Target, a cysteine dioxygenase family protein from a Vulcanimicrobiota bacterium: MTEVNNFGYSLLPGGELVFRQLIDELRDRGPLSRASSDIGTLLGQNARQWPGRETLLSRPGDYTRTRVYRDANFELLLLNWSAGATSAIHDHGGQHCWMLVLDGALVVDDYVRLDGGEVSGVAEVESRETRTLGPGAMDLRSGPFDLHRVGATPQSQAVSLHLYARPLQEFLVYDPPARRCDRAYSVYDAIVLDDRVVVRA
Starting binder, a 75-residue minibinder: MYRIINAKVKGLKKLEELGDEVTVSAEVELELEDDDGNVITKDKFVIIIIKKEDYNKESVKKILVDSGYLVGSIS

Co-folded model of the target and the binder:
Amino acid sequence: MTEVNNFGYSLLPGGELVFRQLIDELRDRGPLSRASSDIGTLLGQNARQWPGRETLLSRPGDYTRTRVYRDANFELLLLNWSAGATSAIHDHGGQHCWMLVLDGALVVDDYVRLDGGEVSGVAEVESRETRTLGPGAMDLRSGPFDLHRVGATPQSQAVSLHLYARPLQEFLVYDPPARRCDRAYSVYDAIVLDDRVVVRA
Amino acid sequence: MYRIINAKVKGLKKLEELGDEVTVSAEVELELEDDDGNVITKDKFVIIIIKKEDYNKESVKKILVDSGYLVGSIS
């Protein structure tokens, strides 16, 4: 079964750019850092600009990634989580990641990496807190040892907005029972082109 | 979790160019291995960002196989 690609449409009525105000404000800041204490407020103030769940690609049992914006300094994504969808346990490639819940609820399982990053792929990780985040709640990840797994509950869908302080390409995924980690590459299910048009994979 | 053990890049389309990077749509056939060693094959499109010099089927194949996993959907 071959998936259809390259459909385009505007995410907002009237051809307005998705998250234009937020993107402009983030550009004005230059490189983002952990010390940028008002990023959470900025994301929350702009949460209502998003196009609504029905405009996002949906996949049963899984989540989709729509790249809204990318430049040399940051990357902004919308993730649409079908009920029961979960990510791998992962880091963020040395980047800072802010996740804001826009709709529904996400379960966040915290993990911490304990070893020094063995070249052989050996990884010791330890489970930490599990939290359920509702709309307006935020999760922040920084540094190479700050891991999480995110998922929608088995009963409901969710939508989240993700900001990476630098565009993410490669990162690690973890299998704690196997005491291993492996490389992973970031892919998108859809992207916004020319600040207006969504192209689907 | 599925690990990529092989990939065939059937087609590439450039969607966007920014600086020394390009955003591409790749039509791929992936061989995927689960935790029990079972292998399945999936045809799909993926959207990735690569360097301009990597805009060819062999380089994209290497990126996919060398990464070992893809974030997002395998389905």

The binder lies against a face of the target built mostly from strands. Arginines give much of this face a positive charge: Arg65, Arg67, Arg70, Arg180, Arg183 and Arg200. Between and beside them lie greasy or aromatic residues such as Phe171, Tyr185, Val187, Tyr188 and Ile191. In the starting binder, Glu16 and Glu21 form salt bridges with Arg67 and Arg70, Leu15 rests on Ile191 and Val199, and the backbones of Ile47, Tyr69 and Val71 hydrogen-bond to the target's backbone. The structures and the changes in binding described here are all computed by a structure prediction model; none is measured in the lab.

The first parent is the starting binder. What does lysine in place of Glu27, on strand 2, do to it?

Prediction: this substitution is computed to be unfavorable, so the parent stays as it is. Neither the glutamate nor the lysine holds a steady contact with the target, so the contacts don't explain the result. One possible reason is charge: a positive side chain may be less welcome near a face so rich in arginine.

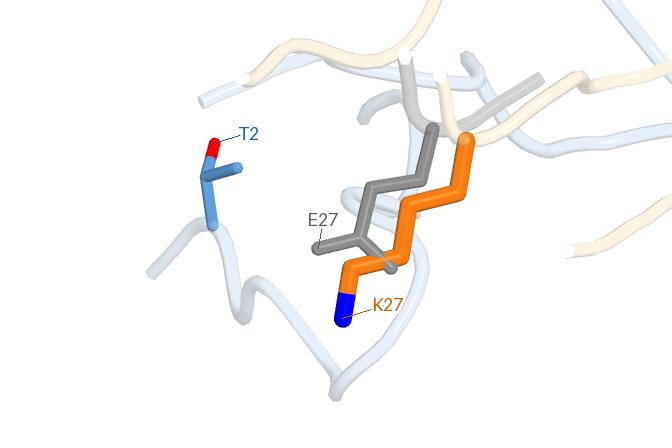
Lysine in place of Glu27, with the target's Thr2; the old side chain is gray, the new one orange and the target's residues blue. Throughout, dashed lines are the polar contacts of just the one model drawn; a bond that most other predictions lack is treated as absent in the text.

On strand 3, how does threonine in place of Ile49 compare with the parent?

Prediction: the threonine binder is more likely to bind, by the model, and becomes the new parent. Ile49 sits against the target's Arg70 and Tyr188, while its backbone hydrogen-bonds to Gln169 and Tyr185. Thr49 keeps Arg70 and both backbone bonds but gives up Tyr188. The gain therefore comes without added contact; a smaller, more polar side chain probably suits a spot beside arginine better.

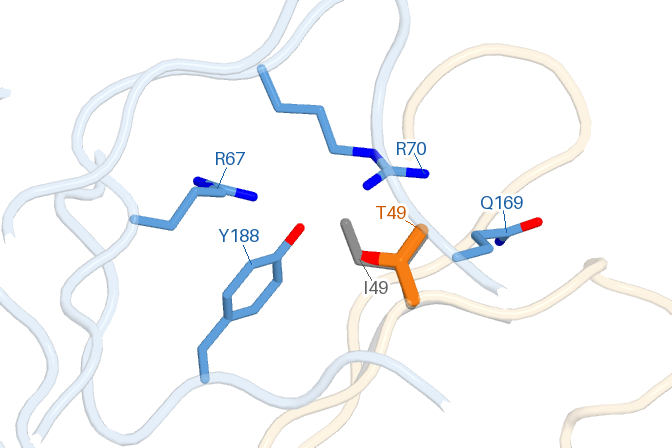
Threonine in place of Ile49, with the target's Arg67, Arg70, Gln169 and Tyr188.

With Thr49 now in the parent, what follows from two substitutions together: tryptophan in place of Ile63, on the helix, and serine in place of Val71, in the loop near the end of the chain?

Prediction: the pair is predicted to weaken binding, and the parent is kept. Trp63 still rests on the target's Tyr185, as Ile63 does. Ser71 even gains side-chain hydrogen bonds, to Arg65 and to the backbone of Val187. Elsewhere, Thr49 loses its backbone bonds to Gln169 and Tyr185, and Ile48 loses Tyr185. The bulk of tryptophan may disturb these neighbors, but this trial can't separate the two substitutions.

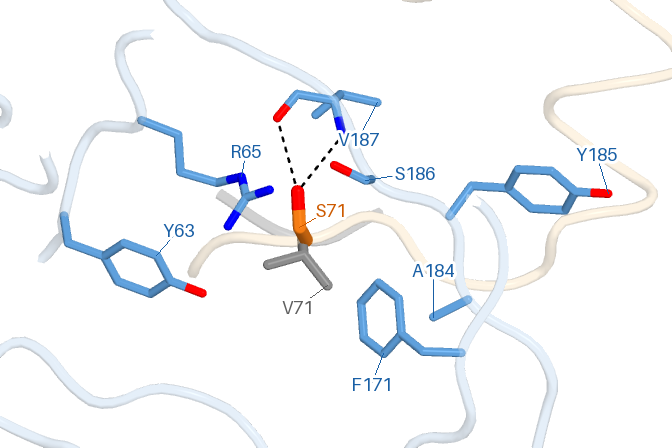
Serine in place of Val71, with the target's Arg65, Phe171, Tyr185 and Val187 among the residues drawn.

What if the same tryptophan in place of Ile63 is joined instead by aspartate in place of Leu70, in the end loop?

Prediction: this binder is less likely to bind than the parent, by the model, and isn't carried forward. Trp63 touches Val187 as well as Tyr185, but Asp70 has no steady contact where Leu70 rests on Val187. The same contacts of Ile48 and Thr49 disappear as in the previous trial. A charged side chain is a poor match for greasy Val187, though the share of blame between the two substitutions stays open.

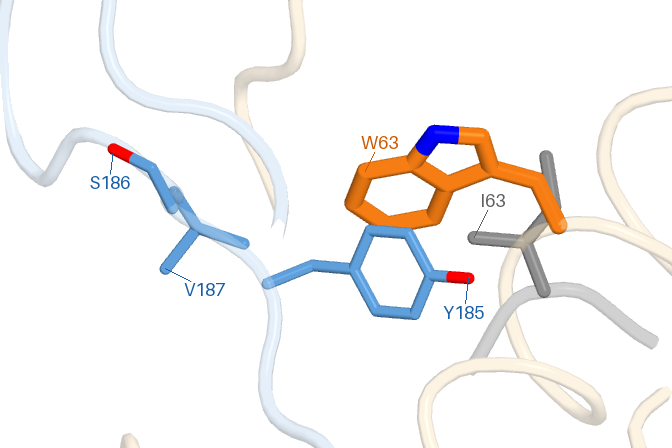
Tryptophan in place of Ile63, with the target's Tyr185, Ser186 and Val187.

Back on strand 3, tyrosine replaces Lys44 and lysine replaces Ile50. Does the parent improve?

Prediction: together these substitutions are computed to be unfavorable, and neither is kept. Lys44 lies close to the target's Arg200, like charge near like charge. Tyr44 removes that clash but makes only a light contact with Ala201. Ile50 lightly touches Gln169 and Tyr185; Lys50 keeps only a slight touch on Tyr185. Thr49, next door, also loses its backbone bond to Gln169. The extra positive charge at position 50 may hurt, but nothing here isolates it.

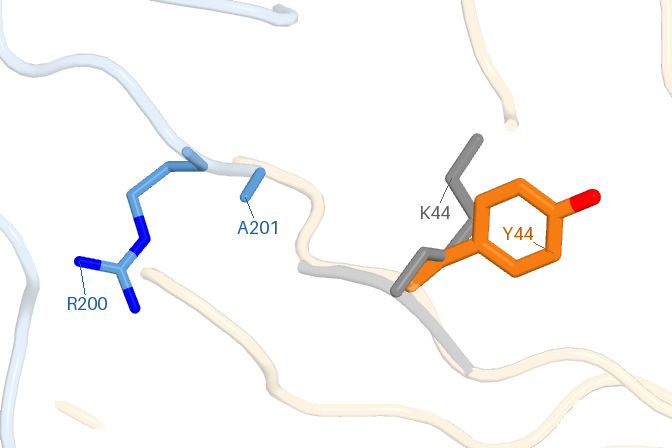
Tyrosine in place of Lys44, with the target's Arg200 and Ala201.

How much does the parent depend on the aromatic ring at position 45, on strand 3, if asparagine takes the place of Phe45?

Prediction: the substitution is computed to be roughly neutral, so the parent stands. Phe45 rests on the target's Arg200 and Ala201, and its backbone hydrogen-bonds to Arg200. Asn45 keeps only Ala201, and the binder's Glu21 loses a hydrogen bond to Gln169. The contacts don't explain why such losses cost so little.

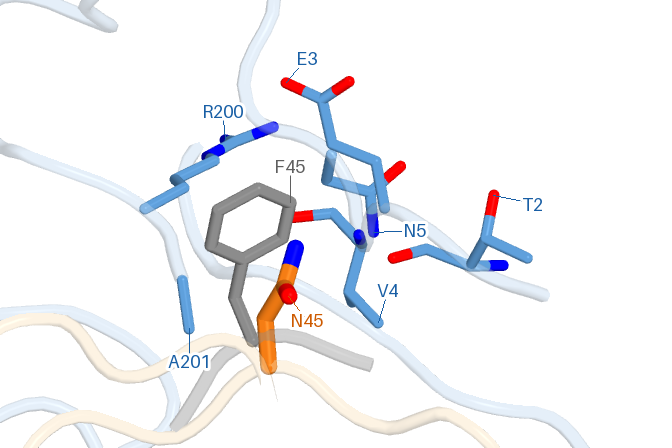
Asparagine in place of Phe45, with the target's Arg200 and Ala201 among the residues drawn.

On the helix, is a longer acid any different: glutamate in place of Asp66?

Prediction: binding is expected to stay about the same, and the parent is unchanged. Asp66 lightly touches the target's Arg183; Glu66 makes a backbone hydrogen bond to it, while Glu21 again loses its bond to Gln169. Since the negative charge is the same in both, a small effect is plausible.

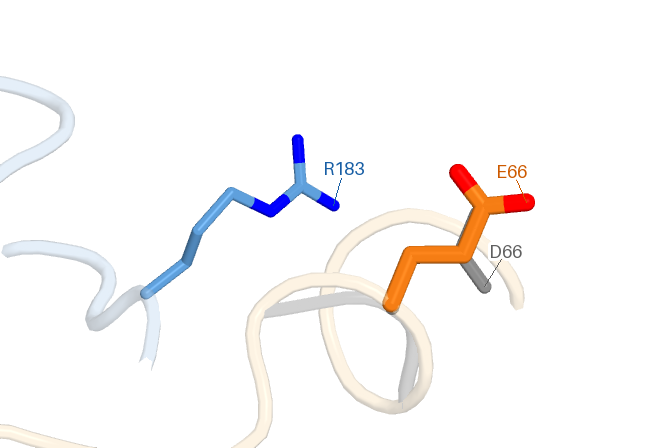
Glutamate in place of Asp66, with the target's Arg183.

What does phenylalanine do in place of Ile63, this time with no second substitution?

Prediction: phenylalanine is predicted to weaken binding, and Ile63 remains in the parent. Both side chains rest on the target's Tyr185, so the direct contact looks much the same. The losses are nearby: Ile48 leaves Tyr185, Ser67 leaves Ala184, and Thr49 loses its backbone bond to Gln169. A flat, larger ring probably fits less well here than compact isoleucine.

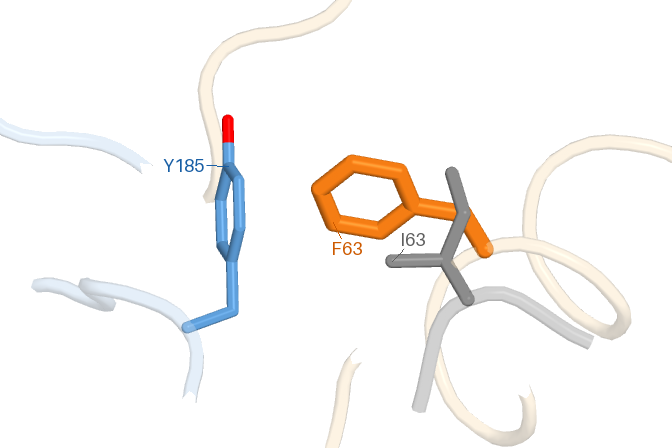
Phenylalanine in place of Ile63, with the target's Tyr185.

Two strands change at once in the next trial, with isoleucine in place of Ser25 on strand 2 and tyrosine in place of Phe45 on strand 3. Which way does binding move?

Prediction: the pair is predicted to strengthen binding, and both substitutions join Thr49 in the new parent. Ser25 has no steady contact, whereas Ile25 reaches the target's Phe7, Tyr9 and Arg200. Tyr45 trades Arg200 for Phe7 and Gly8 and keeps Ala201. Leu15 also gains Tyr9 and Val198, although Met1, Glu21 and Ile47 each lose a contact. New greasy contact around Phe7 and Tyr9 is a likely reason, but this trial alone can't say which substitution matters more.

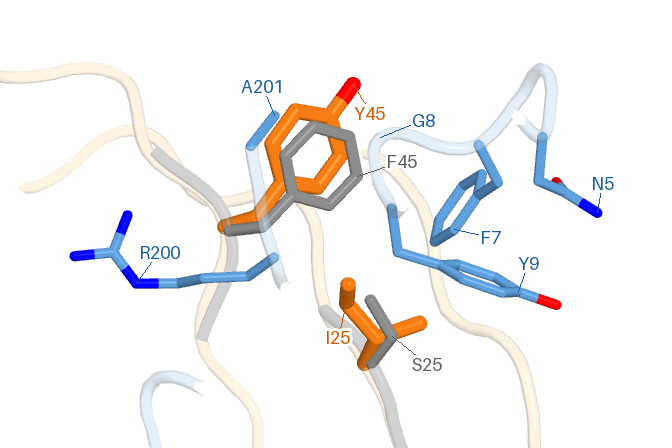
Isoleucine in place of Ser25 and tyrosine in place of Phe45, with the target's Phe7, Gly8, Tyr9, Arg200 and Ala201 among the residues drawn.

Against this new parent, does trimming strand 1 with valine in place of Leu12 matter?

Prediction: hardly at all; the substitution is computed to be neutral and isn't carried forward. Leucine and valine alike make only a light contact with the target's Phe7. Val71 loses its backbone bonding with Tyr185, yet binding isn't expected to shift. With so little contact at position 12, a modest loss of size probably has little to act on.

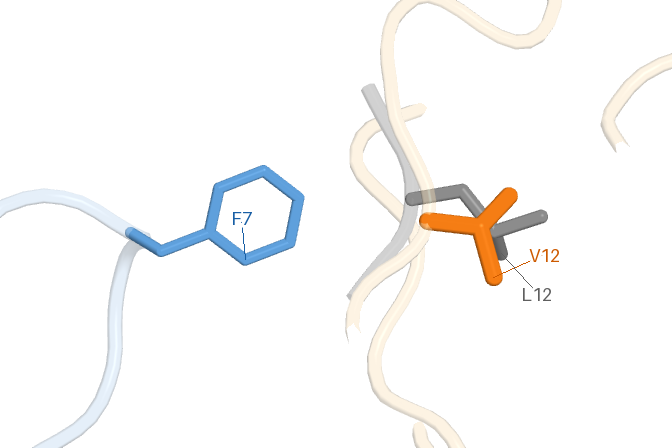
Valine in place of Leu12, with the target's Phe7.

What happens when glutamine replaces two greasy residues, Leu15 on strand 1 and Ile63 on the helix?

Prediction: the double substitution is computed to be strongly unfavorable, and the parent keeps both original residues. Leu15 sits on the target's Tyr9, Ile191 and Val198; Gln15 only lightly touches Ile191 and Leu193. Gln63 stays on Tyr185 and adds a hydrogen bond to it. Ile25 also loses Tyr9. Putting a polar side chain among greasy neighbors is a likely cost at position 15, though the two effects aren't separated.

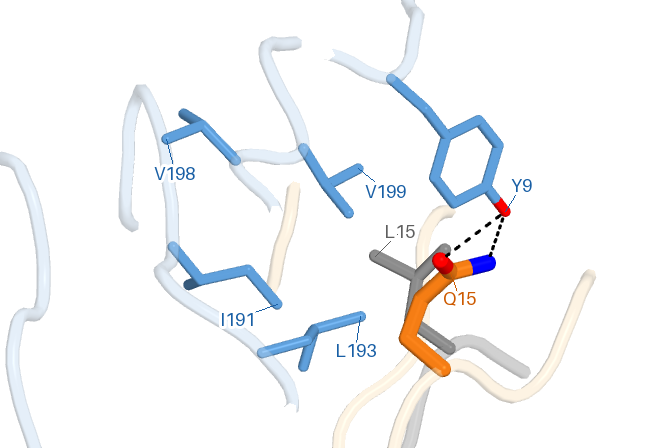
Glutamine in place of Leu15, with the target's Tyr9, Ile191, Leu193, Val198 and Val199.

At the very start of the chain, what does isoleucine in place of Met1 change?

Prediction: next to nothing, as the model expects binding on a par with the parent, which stays. Both residues rest on the target's Ala88. Val71 again loses its backbone bonding with Tyr185, without a predicted penalty. One greasy side chain standing in for another is a mild change.

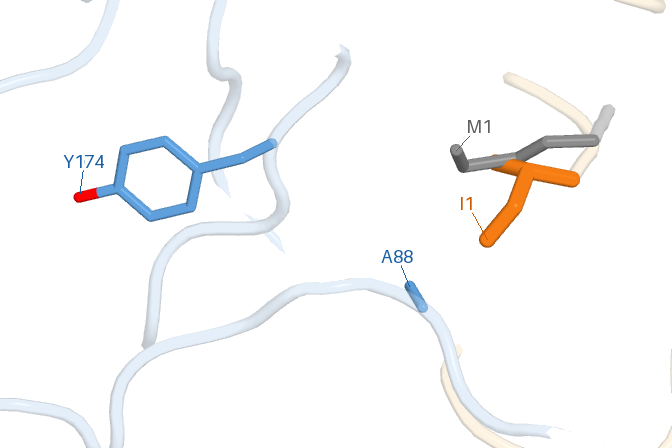
Isoleucine in place of Met1, with the target's Ala88 and Tyr174.

Can strand 1 and the end loop take lysine in place of Glu16 together with methionine in place of Val71?

Prediction: this binder is less likely to bind, by the model, and the parent holds. Glu16 forms a salt bridge with the target's Arg67 and rests on Leu193; Lys16 keeps only Leu193. Met71 keeps Arg65, Phe171 and the backbone bonding with Tyr185, and adds His90. Swapping a negative charge for a positive one beside Arg67 is the likelier cost, but the pair is tested only together.

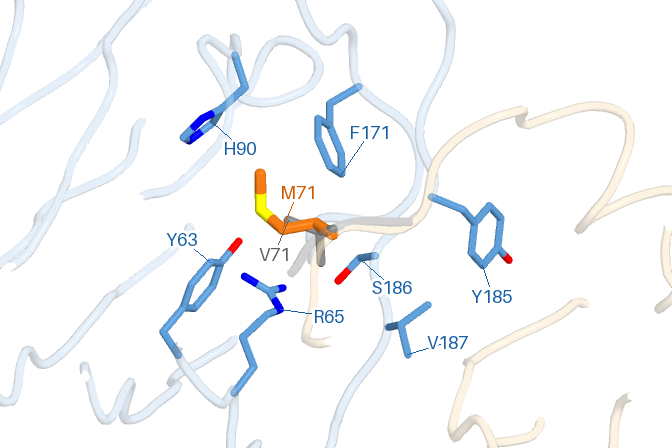
Methionine in place of Val71, with the target's Arg65, His90, Phe171 and Tyr185 among the residues drawn.

Does the exact size of the side chain matter at position 25, on strand 2, when valine takes the place of Ile25?

Prediction: it does, since valine is predicted to weaken binding, and Ile25 stays in the parent. Ile25 touches the target's Phe7, Tyr9 and Arg200, while Val25 has no steady contact with any of them. Valine is one carbon shorter, which probably leaves it short of these neighbors.

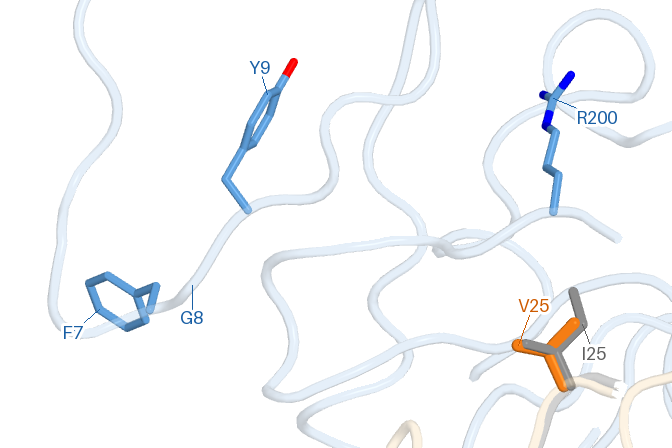
Valine in place of Ile25, with the target's Phe7, Gly8, Tyr9 and Arg200.

And at position 45, on strand 3, does the hydroxyl group count, if phenylalanine returns in place of Tyr45?

Prediction: binding is computed to be about equal, so the parent keeps Tyr45. Either ring rests on the target's Phe7, Gly8 and Ala201. The hydroxyl seems to add little, which suggests that Ile25 brings most of the gain seen when the two arrived together.

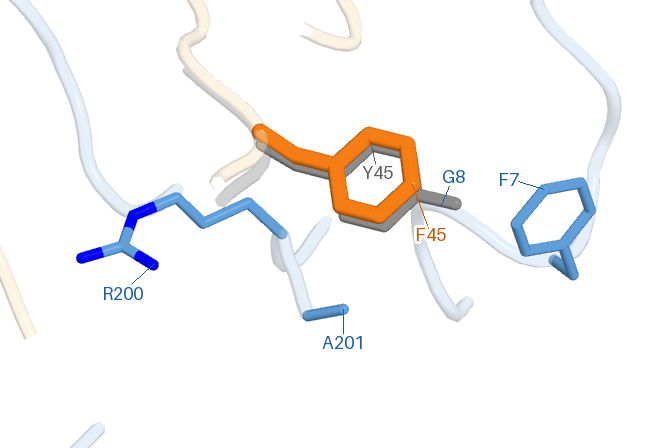
Phenylalanine in place of Tyr45, with the target's Phe7, Gly8, Arg200 and Ala201.

The overall best is therefore the parent carrying Ile25, Tyr45 and Thr49, which is predicted to bind far better than the starting binder.

Final binder: MYRIINAKVKGLKKLEELGDEVTVIAEVELELEDDDGNVITKDKYVIITIKKEDYNKESVKKILVDSGYLVGSIS

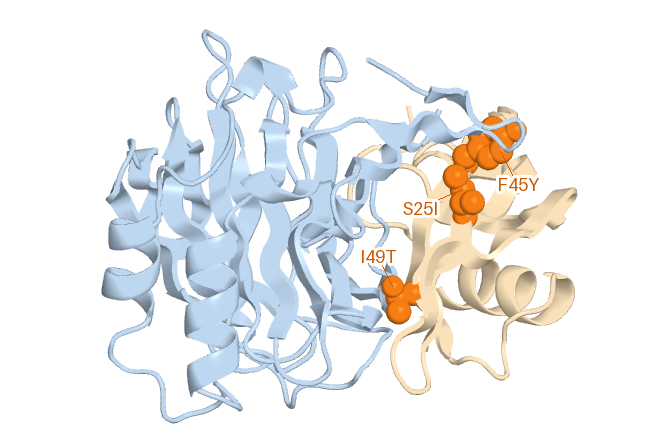
The whole final complex, with the target in pale blue, the binder in pale orange and the side chains that differ from the start as orange spheres.

What do the predictions favor against this target? Greasy side chains of the right size come first. Position 25 wants isoleucine, which reaches Phe7, Tyr9 and Arg200 where valine and serine don't. Position 15 appears to want leucine on Tyr9, Ile191 and Val198, although glutamine there is tested only alongside a change at 63. Position 63 favors compact isoleucine on Tyr185: phenylalanine alone is unfavorable, and tryptophan and glutamine appear only in unfavorable pairs. Position 49 is different, favoring small, polar threonine over isoleucine beside Arg70.

Charge comes next. Glutamates at 16 and 21 pair with Arg67 and Arg70, and added lysines, at 27 alone and at 16 and 50 in pairs, all go with weaker predicted binding. Backbone bonds deserve care too: Thr49 loses its bond to Gln169 in several unfavorable trials, though that is an association, not a proven cause. At 70 and 71, leucine and valine are the safer choices, but their replacements are never tested alone. Positions 1, 12, 45 and 66 tolerate the substitutions tried there, so they offer more freedom than the greasy core or the acids facing arginine.